Nanobody mutations against a bacterial outer membrane beta-barrel protein

The target was a bacterial protein containing an outer membrane beta-barrel domain: MSRLAILLSLLLVPSMASAKDLRKRVGVGYQNQLSEIPSISVKVGLPAESEAVNIQLGVSAGASILDGAGDRLFVGGRVLYGFVAEDNMNLYASVGAGFLQVSDLSGVRLQPAMGAEFFFFGLENLGVSAEWGVNLDYLSGTDPDGASRDGALDIYTVSGAPTLGLHYYF

The starting binder was a nanobody: EVQLQESGGGLVQAGGSLRLSCAASGSISGSYLMGWYRQAPGKQREVVAVITSSGSTNYVDSVKGRFTISRDNAKNTVYLQMNSLKPEDTAVYYCNVINLQSLKPAEWGKGTLVTVSS

A model of the two together, with the target as the first chain:
Amino acid sequence: MSRLAILLSLLLVPSMASAKDLRKRVGVGYQNQLSEIPSISVKVGLPAESEAVNIQLGVSAGASILDGAGDRLFVGGRVLYGFVAEDNMNLYASVGAGFLQVSDLSGVRLQPAMGAEFFFFGLENLGVSAEWGVNLDYLSGTDPDGASRDGALDIYTVSGAPTLGLHYYF
Amino acid sequence: EVQLQESGGGLVQAGGSLRLSCAASGSISGSYLMGWYRQAPGKQREVVAVITSSGSTNYVDSVKGRFTISRDNAKNTVYLQMNSLKPEDTAVYYCNVINLQSLKPAEWGKGTLVTVSS
């Protein structure tokens, strides 16, 4: 392909800038970004002055009861601050928090993260995101009565991993 | 996939000692939590002691000063040294390992029975 054909292809990709404009749009999909538990995820774009900046609120929830080692549960939310970085890509930073339960332990997670969301040609409403976060966790033992904020054992941990998300925008 | 094998349970008189072992098969990397849990008859399972991949430990108040959790990194084995045992320590003891990135635990085994007689 000549340099002109490459430039013309890039011009066609900028017409997908409206797909990258997430203001006032609702994304619904799947992610393992806050907890790595497979989760249903909803992201809602806030109004903003510039189409190049996207601020989103997200919620996600996931559960697994088939692991044999006990139930896994996560419910959480996050705020994402993003920019249009390329013709088909938004870069973003986020801060998330949530409640988690694993085996006989439960607690809270705080997650600062950074990532990118990509939109494929011809699929302007479908975002695929890759993200890396740092998990700051506080875990405690589960009271038999299910109200153990007085857990007899407290654990603080730090972890992190790359993760993926998939959202369809209306 | 991590499989766990528990051993060391048995019958002991009050004031005695036992050492439980839990061998983890496979490679464990990253941030994780290993721990001992116990379930007395008619009660829900409770956490007893935990140790992190960095070596930090914590204990439930009822066993502090009497129980010691430790691990052997070369063997991927965690130990629970139980001293000054009391009849209320009678339970089935379980080991578990949790990967803290994925929140994926190992499957629970059958445990090892500890009976403390007066």

The site spanned strands and loops. The nanobody's third binding loop, CDR3, lay across target E36, R72, V102 and R109, CDR2 met target L153 to I155, and framework R45 formed a salt bridge with target D104. All structures and outcomes here were computed, and none was checked by experiment.

Numbering is sequential along each chain, not by an antibody scheme, and residues are the nanobody's unless marked as the target's. Each design was made from, and compared with, the best so far, called the working design.

Design 1. S102K, A106Y and E107S, all in CDR3, were predicted to weaken binding greatly. S102 had hydrogen-bonded through its backbone to target E36 and R72, while A106 and E107 lay by target A69. Larger side chains may have crowded the loop, but no reliable pose emerged.

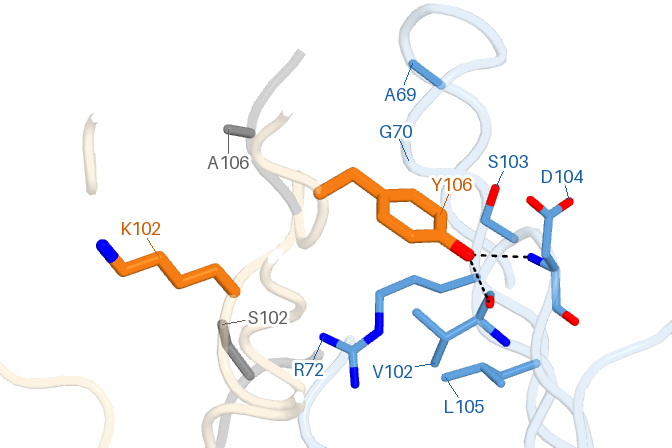
A106Y and S102K near target A69, R72 and V102, with old side chains gray, new ones orange and target residues blue. Dashes in these pictures mark polar contacts in a single prediction; the description keeps to bonds found in a majority of the models.

Design 2. With V50L, N96Y and L100S, the nanobody was far less likely to bind, by the model. V50 had rested on target L153 and I155, N96 had hydrogen-bonded to target S103, and L100 had covered target T157. The variant could not be placed confidently, leaving the cause open.

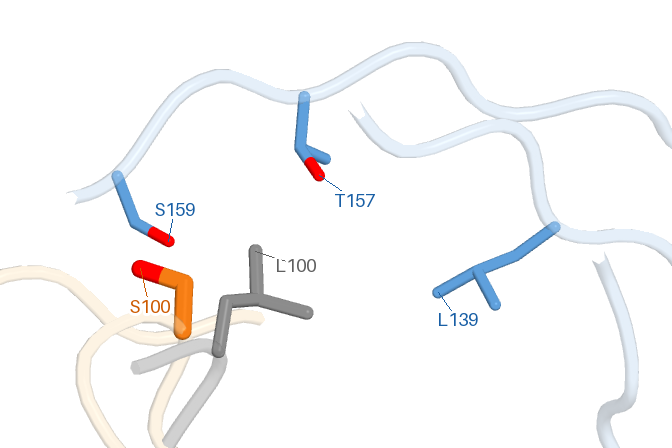
L100S, laid onto the earlier pose, beside target L139, T157 and S159.

Design 3. S31D, L100F and L103P were strongly disfavored by the calculation. S31 in CDR1 had bonded to the backbone of target V158, and L103 had leaned on target L100 and R109. Proline restricts the backbone and may have distorted CDR3, though the new pose was uncertain.

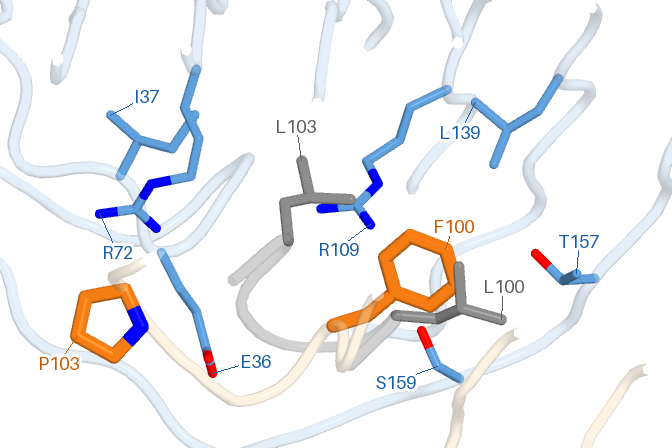
L100F and L103P, laid onto the earlier pose, near target R72, R109 and T157.

Design 4. V50T, S102T and P105L were predicted to be very damaging. P105 had sat against target A69, R72 and V102. No dependable pose resulted; losing proline's rigidity, or bringing a hydroxyl to nonpolar target L153 and I155, could have contributed.

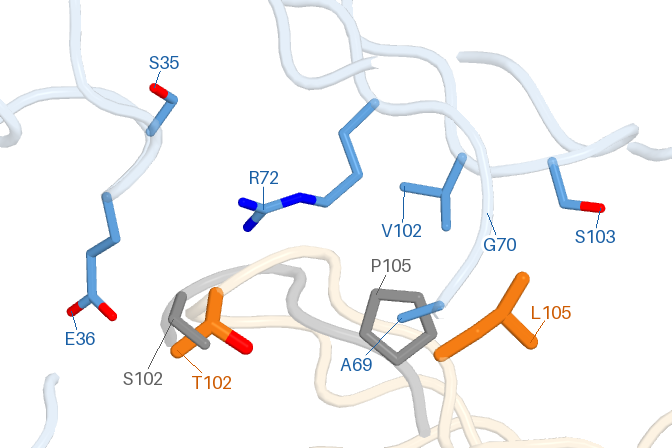
P105L and S102T near target E36, A69, R72 and V102.

Design 5. Carrying N96Q and L100F, the nanobody was predicted to bind more weakly. The longer Q96 lost the hydrogen bond to target S103, and F100 lacked the backbone bonds to target R109 and S159. The R45 salt bridge also disappeared, so the disturbance reached beyond CDR3.

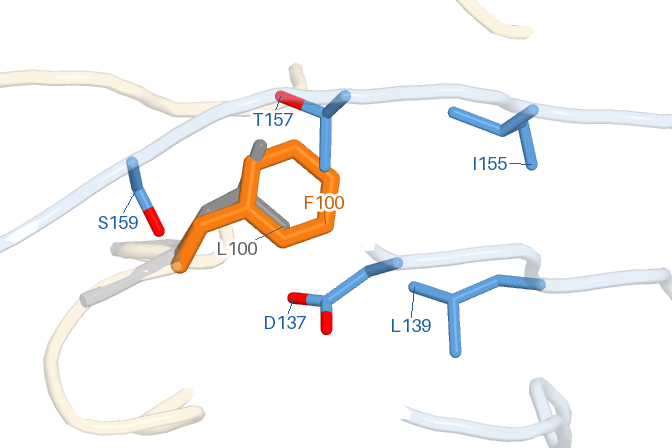
L100F among target D137, L139, T157 and S159.

Design 6. T52L and L103P were disfavored by the calculation. The nanobody took a different pose, with L52 in CDR2 against target L105, L139 and D154. P103 only grazed the target, so lost leucine packing may have outweighed that gain.

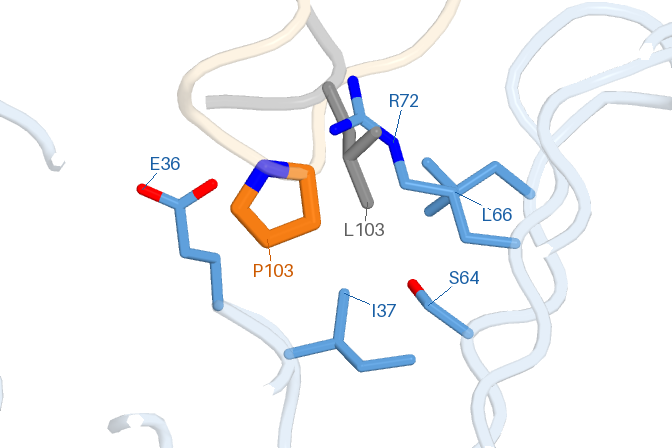
L103P near target E36, I37 and R72, with the old binder laid onto the new pose.

Design 7. Y59F, P105Y and A106T were predicted to strengthen binding, and this became the working design. Y105 kept proline's contacts with target R72 and V102, reached target G70, D71 and S103, and hydrogen-bonded to the backbone of target D71. Neither F59 nor T106 made steady contact, so tyrosine's broad ring and new bond were the likeliest explanation, although Y105 was never introduced alone.

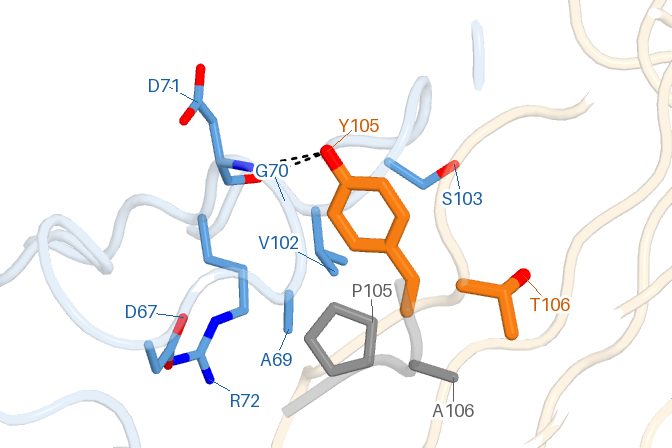
P105Y and A106T beside target G70, D71, R72 and V102.

Design 8. L33M and L103W made binding much less likely, by the model. L103 had touched target I37, whereas W103 spread over target L100, V102 and L105 in a shifted pose. M33 let go of target I155, and the R45 salt bridge broke. The bulky ring seemed to gain contacts at the expense of others.

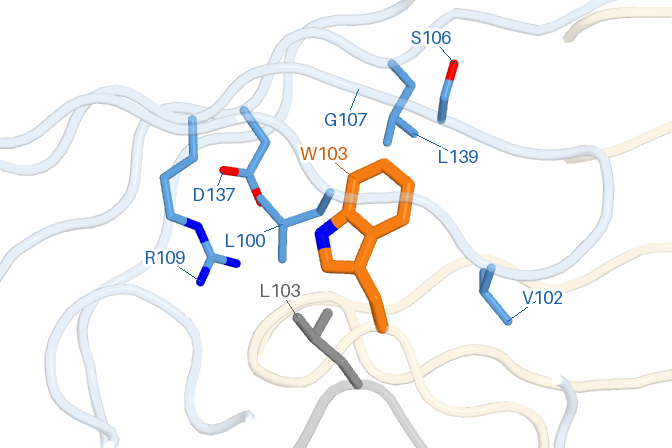
L103W against target L100, V102 and L139.

Design 9. For L103E with Y105I, the prediction was far weaker binding. In a different pose, E103 lay against target I37 and P38, nonpolar company for a charge. I105 met target L66 and A69 but lacked tyrosine's hydrogen bond to target D71.

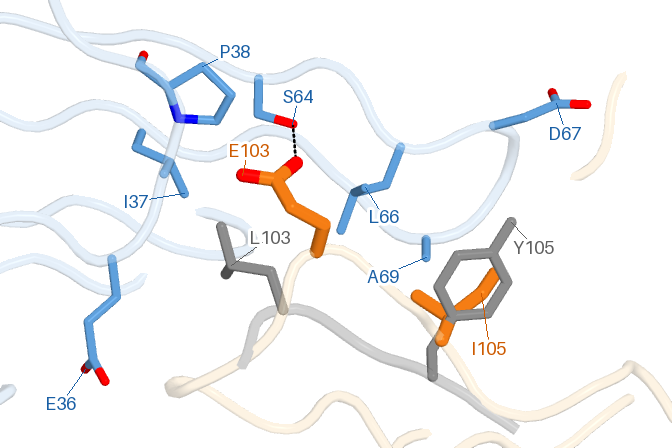
Y105I and L103E near target I37, P38, L66 and A69, with the old binder laid onto the new pose.

Design 10. S56I and L103Y were predicted to be damaging. The pose changed: I56 reached target S140, G151 and A152, where serine had made no steady contact, and Y103 added target S35, R72 and V102. These gains did not explain the result.

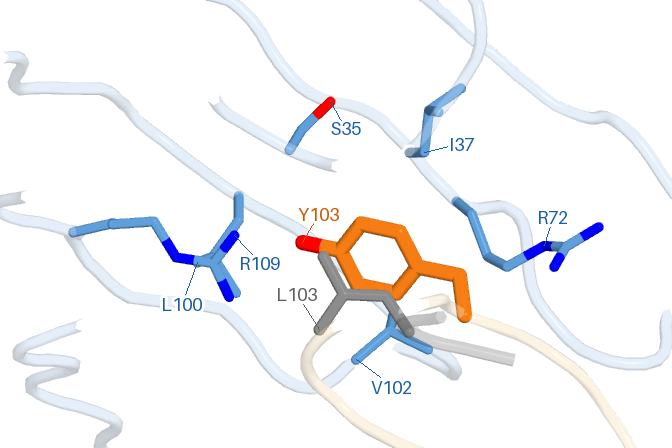
L103Y among target S35, I37, R72 and V102.

Design 11. S31Y, F59K and S102R were heavily disfavored by the calculation. Of the replaced residues, only S102 had held a steady contact, a backbone bond to target R72. Placing arginine beside arginine may have caused repulsion, but there was no trustworthy pose to inspect.

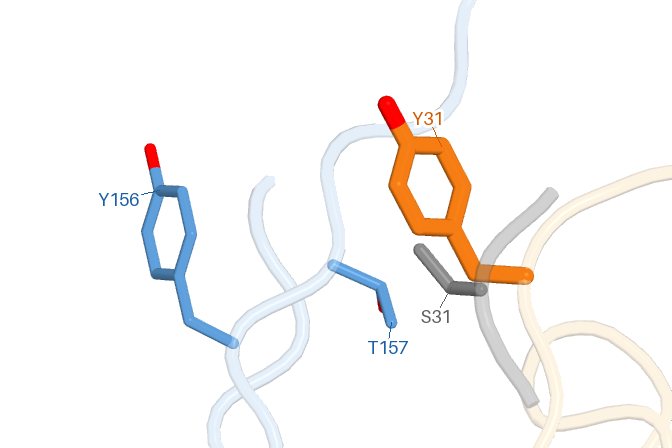
S31Y, laid onto the earlier pose, beside target Y156 and T157.

Design 12. S31I, L33I and Q101R were predicted to weaken binding sharply. L33 had rested on target I155, while Q101 only brushed target E36, S159 and G160. The variant found no convincing pose, and these modest contacts did not account for so large a loss.

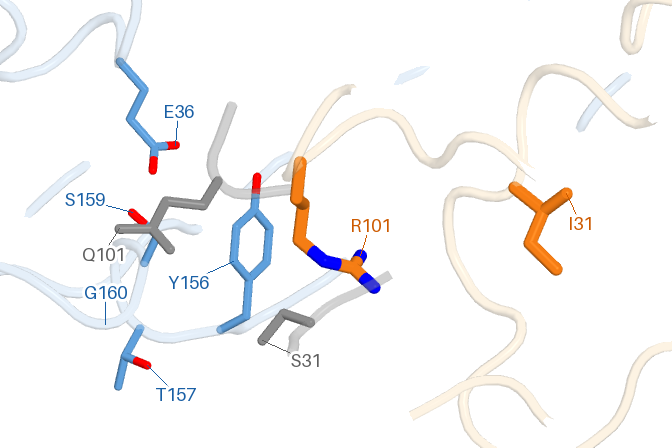
Q101R and S31I near target E36, Y156 and S159.

Design 13. With T52V and N96L, the nanobody was predicted to bind more tightly, and it became the working design. T52 had only skimmed target I155; V52, with a methyl replacing the hydroxyl, settled against target A152 and D154. L96 gave up the hydrogen bond to target S103. As the pose shifted, S31 gained target D154 and Y156, and L33 met target L105. The benefit may have come from this reseating, with neither mutation separately credited.

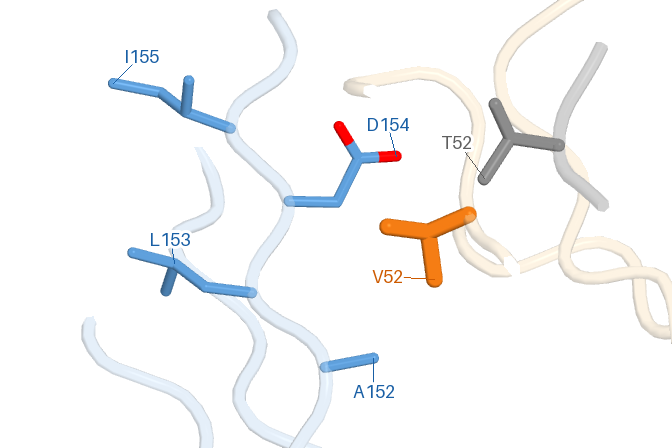
T52V beside target A152, L153, D154 and I155.

Design 14. S31D, S56N and L103Y left the nanobody far less likely to bind, by the model. S31 had hydrogen-bonded to target D154, which an aspartate would plausibly repel. S56 had bonded to the backbone of target L153, and L103 had nestled among target R72, L100 and V102. No reliable pose remained.

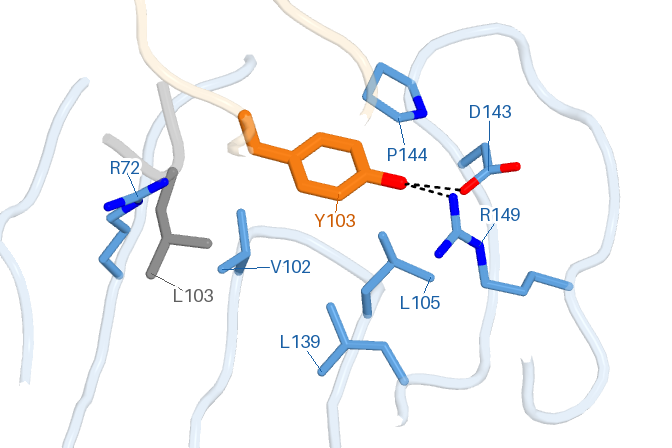
L103Y with target R72, V102, L105 and L139.

Design 15. L33S, V50I and L96I were predicted to be severely damaging. L33 had pressed against target L105, which V50 and L96 touched only lightly. Serine probably sacrificed that hydrophobic contact, though the variant's placement was uncertain.

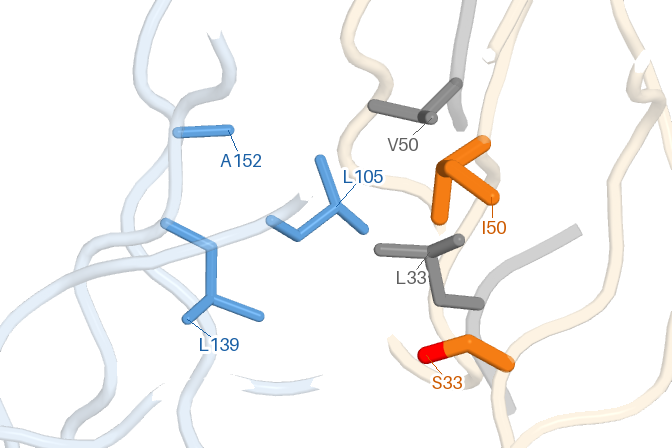
L33S and V50I near target L105, L139 and A152.

Design 16. V52T, N58K and Y105S were strongly disfavored by the calculation. N58 had hydrogen-bonded to the backbones of target G141 and D150, an arrangement that long, charged lysine might not reproduce. The valine facing target A152 and the ring covering target V102 were also removed, and no confident placement followed.

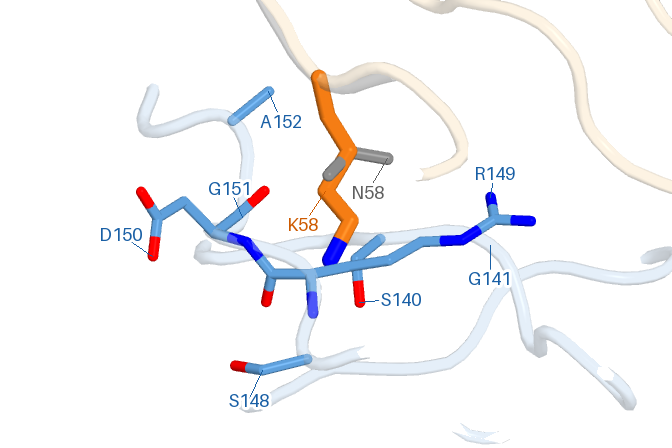
N58K, laid onto the earlier pose, near target G141, R149 and D150.

Design 17. V52S and S102H gave much weaker predicted binding. S52 traded valine's packing for a hydrogen bond to the backbone of target L153, while H102 kept the backbone bond to target R72. Despite gains at S53 and Q101, N58 lost its bond to target G141 and Y105 left target V102. The new contacts apparently did not repay those losses.

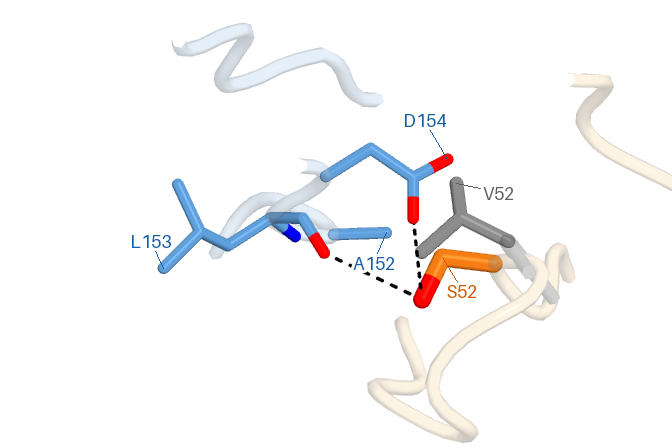
V52S beside target A152, L153 and D154.

The best overall was design 13, which carried T52V, Y59F, N96L, P105Y and A106T and was predicted, with a confident interface, to bind far more tightly than the start: EVQLQESGGGLVQAGGSLRLSCAASGSISGSYLMGWYRQAPGKQREVVAVIVSSGSTNFVDSVKGRFTISRDNAKNTVYLQMNSLKPEDTAVYYCLVINLQSLKYTEWGKGTLVTVSS

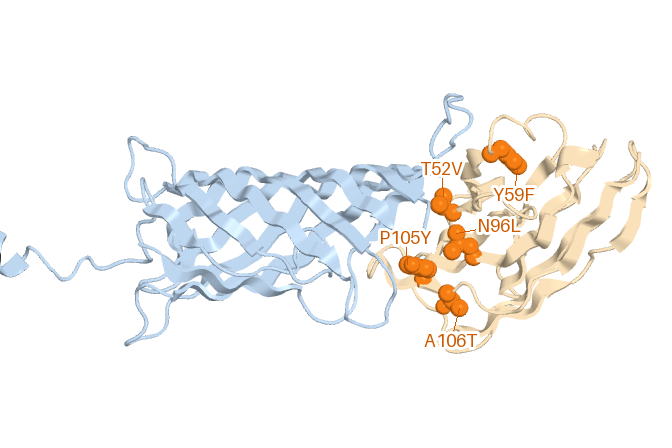
The final complex, with the target pale blue, the binder pale orange and mutated side chains as orange spheres.

The predictions favored a binder anchored in several places. In CDR3, they preferred tyrosine at 105 against target G70, D71 and V102, leucine at 103 and a small serine at 102, with I98, L100 and Q101 extending the contact. In CDR2, they favored a compact, nonpolar valine at 52 against target A152 and D154, accompanied by leucine at 96 in CDR3, while short polar S54, S56 and N58 bonded to the target's backbone. S31 supplied a hydrogen bond to target D154, L33 a hydrophobic partner for target L105, and R45 a positive charge for target D104.

The calculation disfavored every design with proline, glutamate or an aromatic at 103, a larger residue at 31 or 102, or a replacement at 33, 50 or 100. Because mutations always came in groups, these preferences remained inferences. Extra bulk and new contacts were not enough in themselves: the predictions favored side chains that let all three loops and the framework meet the target together.